Nanobody substitutions against a putative gamma-glutamylcyclotransferase

The site on this putative gamma-glutamylcyclotransferase, from a Betaproteobacteria bacterium, posed a problem of mixed chemistry. Its helices and loops placed hydrophobic side chains right beside lysines, arginines and serines, so a binder had to cover the greasy parts without stranding a charged or polar group away from water.

The target sequence, possibly one domain of the protein, was: MIVDQSETGGRINVFTYGSLMLSFVFQRVAGRCPESIEAILDDWRRVRVDNETFPAAVPADGERVRGILWLGLSAHEIARLDQFEGEHYRRVTVRVRDFSGEDYAAEVYQWSRTDGLINEPWDIDWFKTVGIKDFSSKYL

The starting binder was a 113-residue nanobody: EVQLVESGGGVVQPGGSLRLSCVASRIISSNALMAWYRQTPGNQRDWLATILDGSIAFYADSVKGRFTVSRDNAKNTVYLQMNSLRPEDTALYYCRDEIGSYWGQGTLVTVSS

Backbone model:
């Protein structure tokens, strides 16, 4: 079916790889906690942002990011996410796959600056246990 | 993979209280984020509360002031104390690790007169 989602009030999927993977963060920002599944974004990498607890993602051939795919967001919810992510991220359309291999169109927030990244993997377990306290006090 | 077992649900009158328990099959880090959700038929699961540690928790507006999440790391257990229950709190209640994608059987809470 060829239907313009914006004309029919269609819903948008969002792939998250950082703080928005957490349900309470997502609900605080978007106003709702949609259905979600685990997914993989191929040919991207997730790295640390200098002096921040949250990560960034950029295209990187041969690399992959494991994250959470949030299903069926409204335009209003997307606008809230855009405002939360701010000027350092740009929303782009990608394809992600779940663990059964099913493919989805989704939006992802790509780091939009030429600087600010540290070439080190971002550690989700550290974030969940240590970084989240500082992050929540500053941004939530 | 951590398996979580919810319990403590039952039938209670409006204004009543229940305490739900969530026991993990393995030792969970004392810093692991644990959350409670509920689901009514025909609807998606709704997030209710998340506990970061014994002193920091977040609540959905619909339950703030009525529900309290807590944890006992020695017992590998997370609790949801539900007070001033209303008929609209009738649901199947789940706990999980915030990052996990699996859902258990849940524990049923019915609030009816």
């Amino acid at each position: 079916m060829i239907v313009d989602q914006s004309e029919t009030g269609g819903r948008i999927n969002v792939f998250t790889y950082g703080s928005l993977m957490l349900s309470f963060v997502f609900q605080r920002v978007a106003g709702r906690c949609p259905e979600s599944i685990e997914a993989i974004l191929d040919d991207w990498r997730r790295v640390r942002v200098d002096n921040e607890t949250f990560p960034a993602a950029v295209p990187a051939d041969g690399e992959r990011v494991r994250g959470i795919l949030w299903l069926g967001l409204s335009a209003h919810e997307i606008a809230r996410l855009d405002q939360f992510e701010g000027e350092h991220y740009r929303r782009v359309t990608v394809r992600v796959r779940d663990f059964s291999g099913e493919d989805y169109a989704a939006e992802v927030y790509q780091w939009s600056r030429t600087d600010g990244l540290i070439n080190e993997p971002w550690d989700i377990d550290w974030f969940k246990t240590v970084g989240i306290k500082d992050f929540s006090s500053k941004y939530l | 993979e951590v398996q979580l077992v919810e319990s403590g649900g039952g039938v209670v009158q409006p204004g009543g209280s229940l305490r739900l328990s969530c026991v993990a099959s393995r030792i969970i880090s004392s810093n692991a984020l644990m959350a409670w959700y509920r689901q009514t038929p025909g609807n998606q699961r709704d997030w209710l509360a998340t506990i970061l540690d014994g002193s920091i928790a977040f609540y959905a507006d619909s339950v703030k002031g009525r529900f309290t999440v807590s944890r006992d790391n020695a017992k590998n257990t997370v609790y949801l104390q539900m007070n001033s229950l209303r008929p609209e709190d009738t649901a199947l209640y789940y706990c999980r690790d915030e990052i996990g994608s699996y859902w258990g059987q849940g524990t049923l809470v019915t609030v009816s007169s």

Residues were numbered sequentially along each chain, not by an antibody scheme. All structures were predictions, and every effect on binding was computed from them, not measured. Each candidate was built on and compared with the parent, the best design up to that point.

The first candidate, N31D in CDR1, left predicted affinity essentially unchanged. Binder N31 had rested against target T129, and the aspartate did the same. The two side chains are nearly identical in shape, and the added charge apparently made little difference there. The starting design remained the parent.

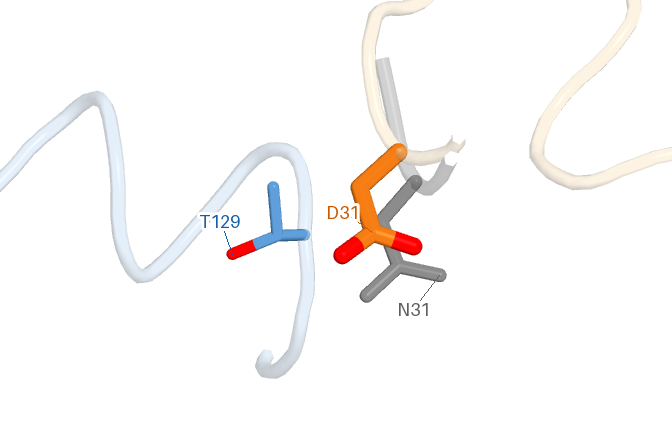
Binder substitution N31D beside target T129, with the old side chain in gray, the new one in orange and the target in blue. In every panel, a dashed line is a polar contact in that particular model; some don't hold up in repeat predictions, and the text doesn't count them.

L33W/F58M, in CDR1 and CDR2, was predicted to diminish binding. In the parent, binder L33 had touched target L22 and K128, while binder F58 lay against target F24. The candidate could not be placed reliably, so its contacts were unknown. Tryptophan may have been too bulky for the leucine's space, or flexible methionine may have covered F24 poorly. Both were discarded.

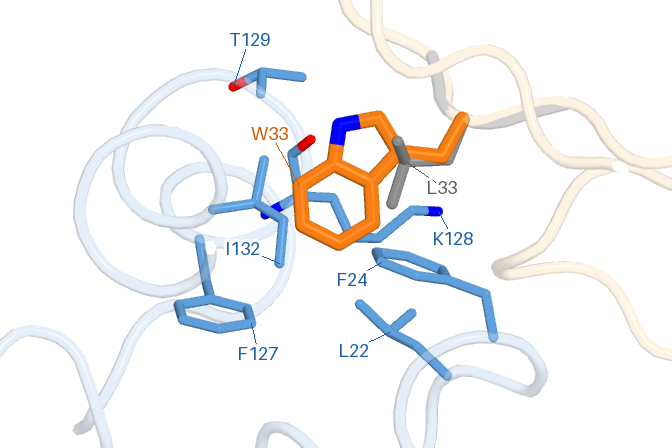
L33W, laid onto the parent's pose, near target L22, F24, K128 and I132.

With L52M/I99E, in CDR2 and CDR3, the modelled interface deteriorated. Binder L52 had met target I132, and binder I99 had sat among target M21, L22, I124 and K128. No dependable binding mode emerged. Burying a carboxylate in such nonpolar surroundings would be costly even with a lysine nearby, although the methionine could also have contributed. The parent was kept.

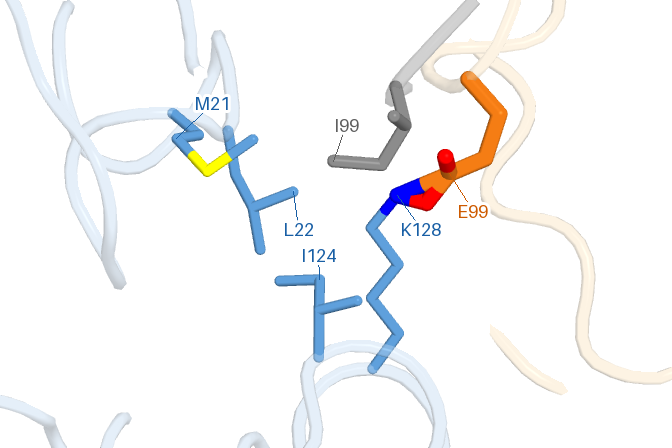
I99E with target M21, L22, I124 and K128.

Predicted affinity was lower for D53S/R96K/S101W, which was not retained. Binder D53, in CDR2, had formed a salt bridge with target K133. In CDR3, R96 had only grazed target S23 and S36, and S101 had grazed target E38. Serine could not replace the charge pairing, which offered one plausible explanation, but the candidate's position was too uncertain to separate the three substitutions.

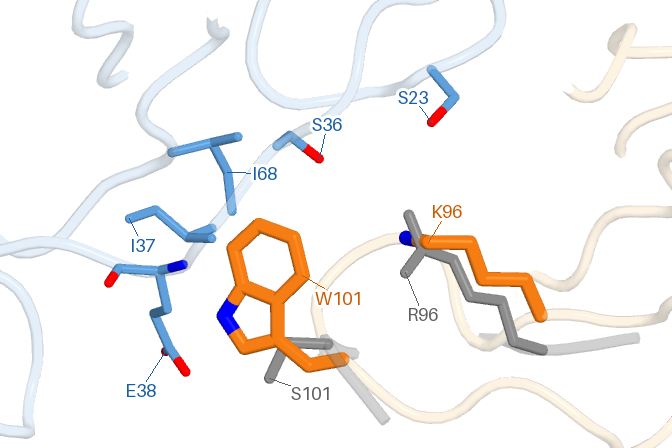
S101W and R96K near target S23, S36, I37, E38 and I68.

S29T/L52I was predicted to boost binding and became the parent. Binder position 29, in CDR1, had no consistent contact before or after. In CDR2, isoleucine kept the leucine's contact with target I132 and also reached target K133, while framework Q44 gained a contact with target P34. Branching closer to the backbone may have suited the surface formed by I132 and the lysine's hydrocarbon stem, though L52I was not tested alone.

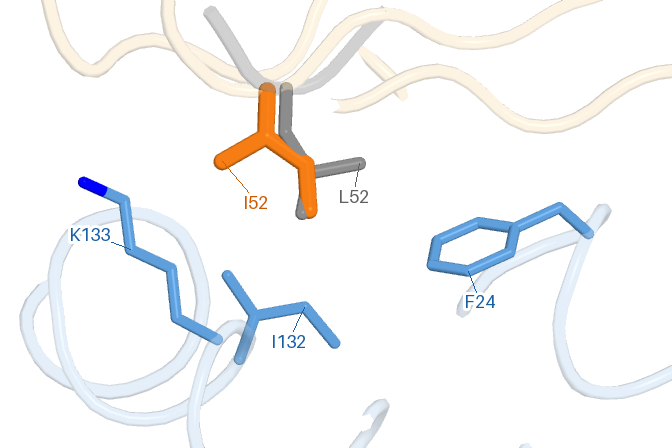
L52I with target F24, I132 and K133.

A32Y/I56L, in CDR1 and CDR2, made no appreciable difference to predicted binding. Tyrosine settled against target T129, which alanine had hardly reached. Binder I56 had no persistent contact in this parent, and leucine only brushed target K133 and S136. Framework Q44 gained a hydrogen bond to target E35 but lost one to the C33 backbone, along with its P34 contact. Gains and losses may have cancelled, and the parent stood.

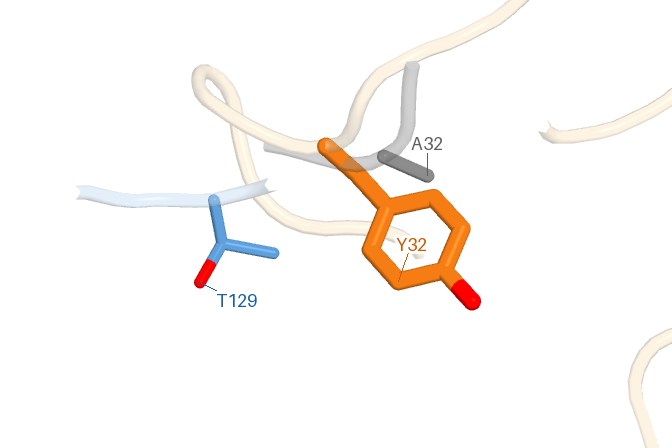
A32Y next to target T129.

T50R/I99Y was predicted to diminish binding sharply and was dropped. Binder T50, in CDR2, had lain against target F24, and I99 against target M21 and L22. The candidate had no trustworthy pose. Arginine would have brought positive charge toward an already basic surface, and tyrosine a large, rigid ring into a space occupied by a compact side chain. Either might have disrupted the fit.

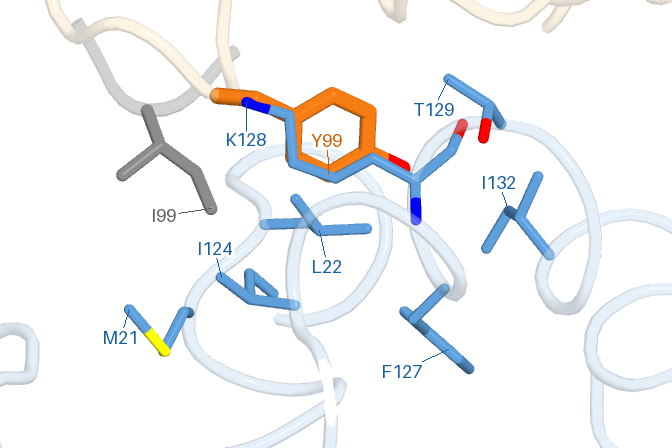
I99Y, laid onto the parent's pose, near target M21, L22, I124 and K128.

For L33M/T50W, predicted affinity stayed about level. Methionine preserved the leucine's contacts with target L22 and K128, and tryptophan touched target I132 as well as F24. The pose shifted: binder N31 left target T129 and hydrogen-bonded to D125 and K128, while framework Y37 traded its contacts with target S23 for a hydrogen bond to the F24 backbone. A large ring at position 50 thus seemed to be accommodated through rearrangement, without net benefit. Neither substitution was carried forward.

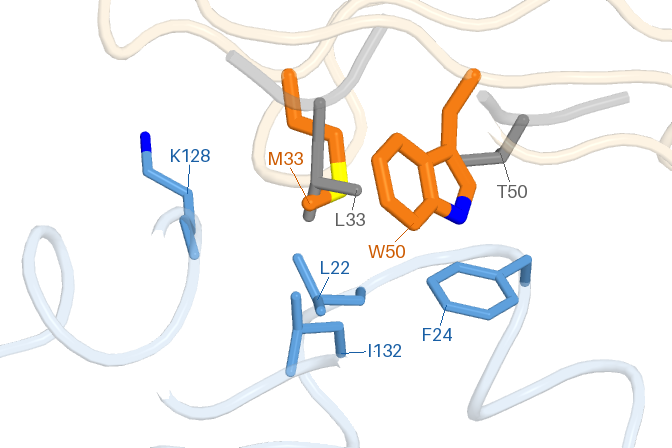
L33M and T50W with target L22, F24, K128 and I132.

The modelled interface deteriorated severely with F58W/S101K. In this parent, binder F58 had contacted target F24, R28 and S136, and S101 had no regular partner. The prediction did not settle on a credible complex. Tryptophan may have overfilled the space beside F24, or lysine may have been repelled by the target's basic residues. The parent was unchanged.

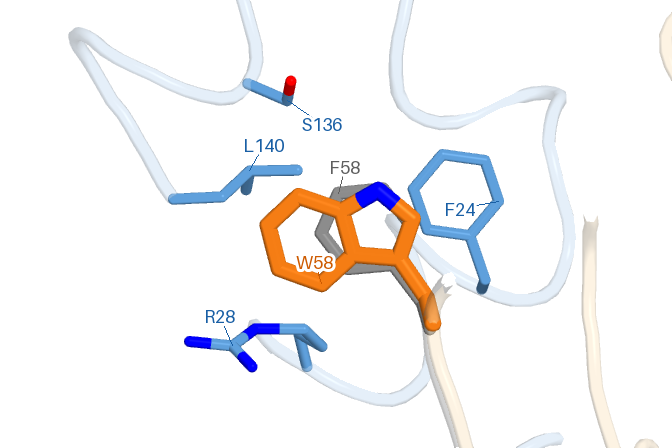
F58W with target F24, R28, S136 and L140.

Predicted affinity was higher with A32Y/S101D, which became the parent. Tyrosine again lay against target T129, and the aspartate gave binder position 101 a salt bridge with target K128. Binder I99 gained a contact with T129, while binder N31, L33 and Q44 lost their respective contacts with target T129, L22 and the C33 backbone. Because A32Y had earlier been part of a neutral pair, the new charge pairing was the likelier source of the gain, though it was never isolated.

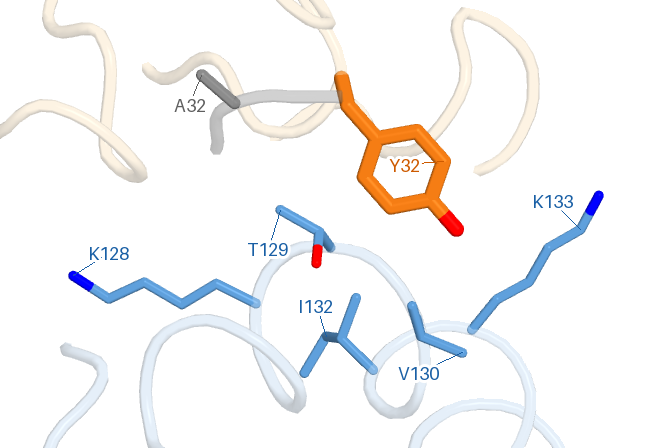
A32Y with target K128, T129, V130, I132 and K133.

I52V/F58H, both in CDR2, was predicted to diminish binding greatly and was rejected. Binder I52 had touched target F24 and I132, whereas valine reached only F24. Binder F58 had spanned target F24, R28, S136 and L140, and histidine likewise kept only F24. Shortening one side chain and making the other polar probably left the hydrophobic patch poorly covered.

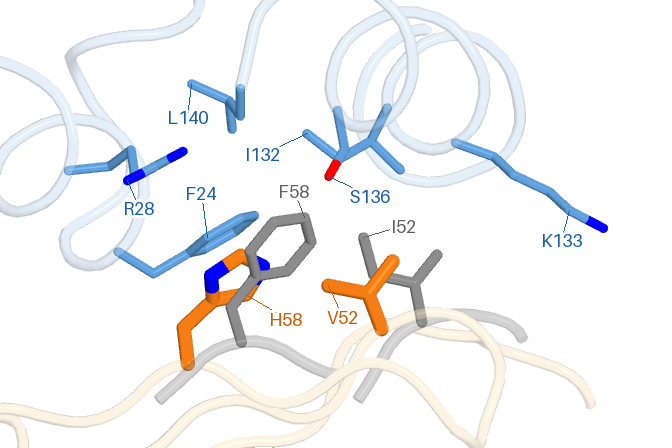
F58H and I52V with target F24, R28, I132, K133, S136 and L140.

F58L on its own improved the modelled interface by a large margin and became the parent. Leucine gave up the ring's contacts with target R28 and S136 but kept the hydrophobic pair F24 and L140. Framework D46 and the backbone of framework W47 gained hydrogen bonds to target Q27, and binder L33 reached F24, although W47 lost target S23 and I52 lost F24. A smaller side chain that remained fully nonpolar may have let the neighbouring framework seat more closely.

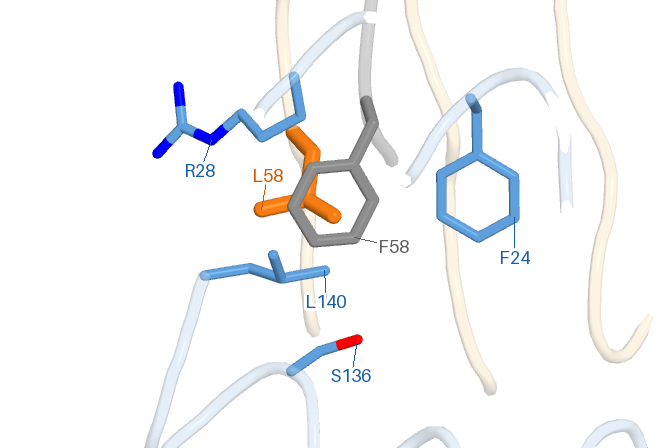
F58L with target F24, R28, S136 and L140.

I56L, also made alone, had little effect on predicted affinity. Binder I56 had by now come to rest on target K133, whereas leucine made only glancing contact with K133, S136 and S137. Binder S55 gained a hydrogen bond to K133, and Y37 lost one to target S23. The exchange appeared roughly even, and the parent was kept.

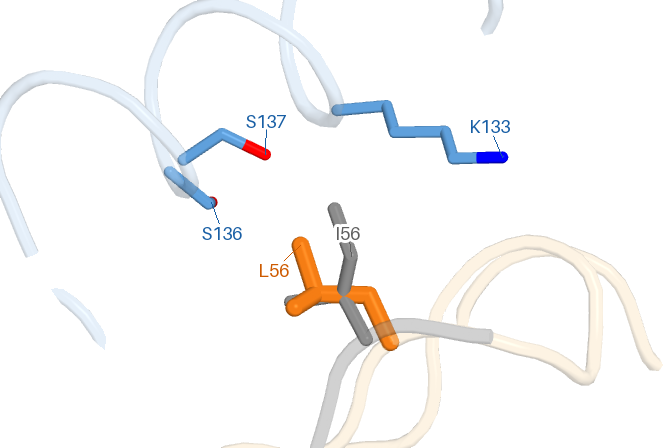
I56L with target K133, S136 and S137.

Predicted affinity was much lower for L33P/E98R. Binder L33 had contacted target F24, K128 and I132. Binder E98, in CDR3, had lain against F24, with its backbone hydrogen-bonded to K128. No reliable arrangement was found for the candidate. Proline could have distorted CDR1 and removed hydrophobic cover, while arginine reversed a charge close to the target lysine. Neither was kept.

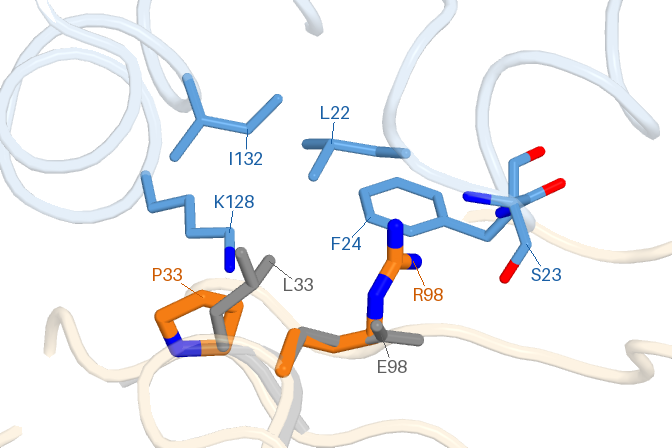
E98R and L33P, laid onto the parent's pose, near target L22, S23, F24, K128 and I132.

With I52L/I99L, the modelled interface deteriorated markedly, and the parent stood. Binder I52 had touched target I132 and K133, and I99 had touched target K128 and T129. The candidate could not be positioned with confidence. Both substitutions preserved size and hydrophobicity, which suggested that branching mattered. Leucine at 52 had been compatible with the starting pose, so position 99 was the stronger suspect, but the pair was not separated.

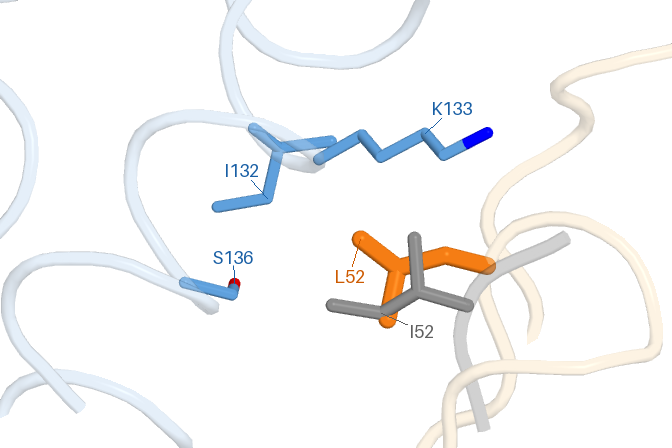
I52L with target I132, K133 and S136.

N31I/I56L/R96T was predicted to boost binding and was adopted. Binder position 31 had no stable contact before or after. Leucine at 56 extended the isoleucine's contact with target K133 to S136 and S137, while threonine at 96 gave up the arginine's hydrogen bond to target S23. Binder Y37 gained a contact with S23 and a hydrogen bond to the target F24 backbone, and Q44 touched target P34. I56L alone had been neutral on this parent, so the gain seemed to require at least one of the other substitutions. Removing the arginine may have made room for Y37, but the contacts did not establish the cause.

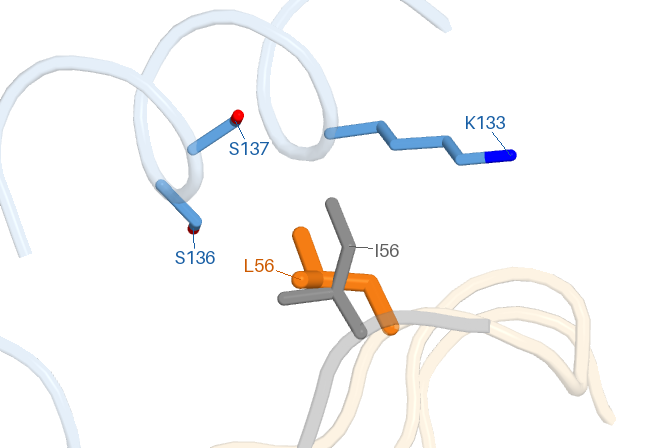
I56L with target K133, S136 and S137.

That candidate was the best overall, with a confidently modelled interface and much higher predicted affinity than the start. It carried S29T/N31I/A32Y/L52I/I56L/F58L/R96T/S101D.

The final sequence was: EVQLVESGGGVVQPGGSLRLSCVASRIITSIYLMAWYRQTPGNQRDWLATIIDGSLALYADSVKGRFTVSRDNAKNTVYLQMNSLRPEDTALYYCTDEIGDYWGQGTLVTVSS

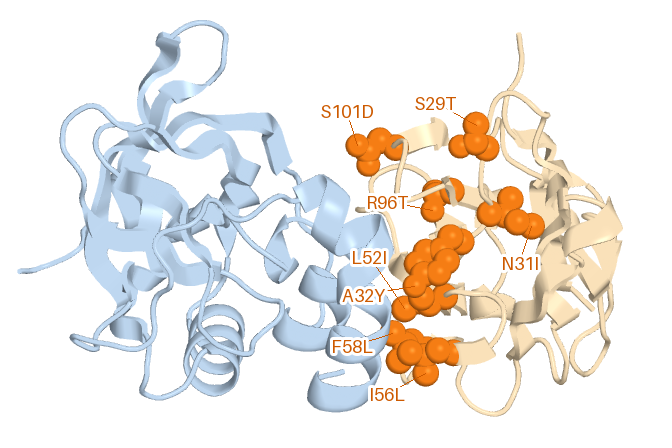
The final complex, with the target in pale blue, the binder in pale orange and the side chains that differ from the start as orange spheres.

Taken together, the predictions favored medium-sized aliphatic side chains over target F24, I132 and L140. The clearest evidence was for leucine at binder position 58, the only gain traced to a single substitution. L33 and I52 completed that cover with T50, while I99 and Y32 lay against target T129. Around this core, the favored design paired acids with the target's lysines, D53 with K133 and D101 with K128. The framework also carried part of the interface: W47 lay across target F24, Q27 and R28, D46 hydrogen-bonded to Q27, and Y37 to the F24 backbone.

The predictions disfavored candidates that replaced I99, even with leucine, put tryptophan or proline at 33, or put methionine, tryptophan or histidine at 58. The same held for those that replaced I52 with valine, removed the acid at 53, or added positive charge at 50, 98 or 101. All of these came from combined substitutions, so they were cautions and not individual verdicts. Positions 31 and 56 were more tolerant. Overall, the models favored closely fitted nonpolar side chains at the centre, with negative charge beside the lysines.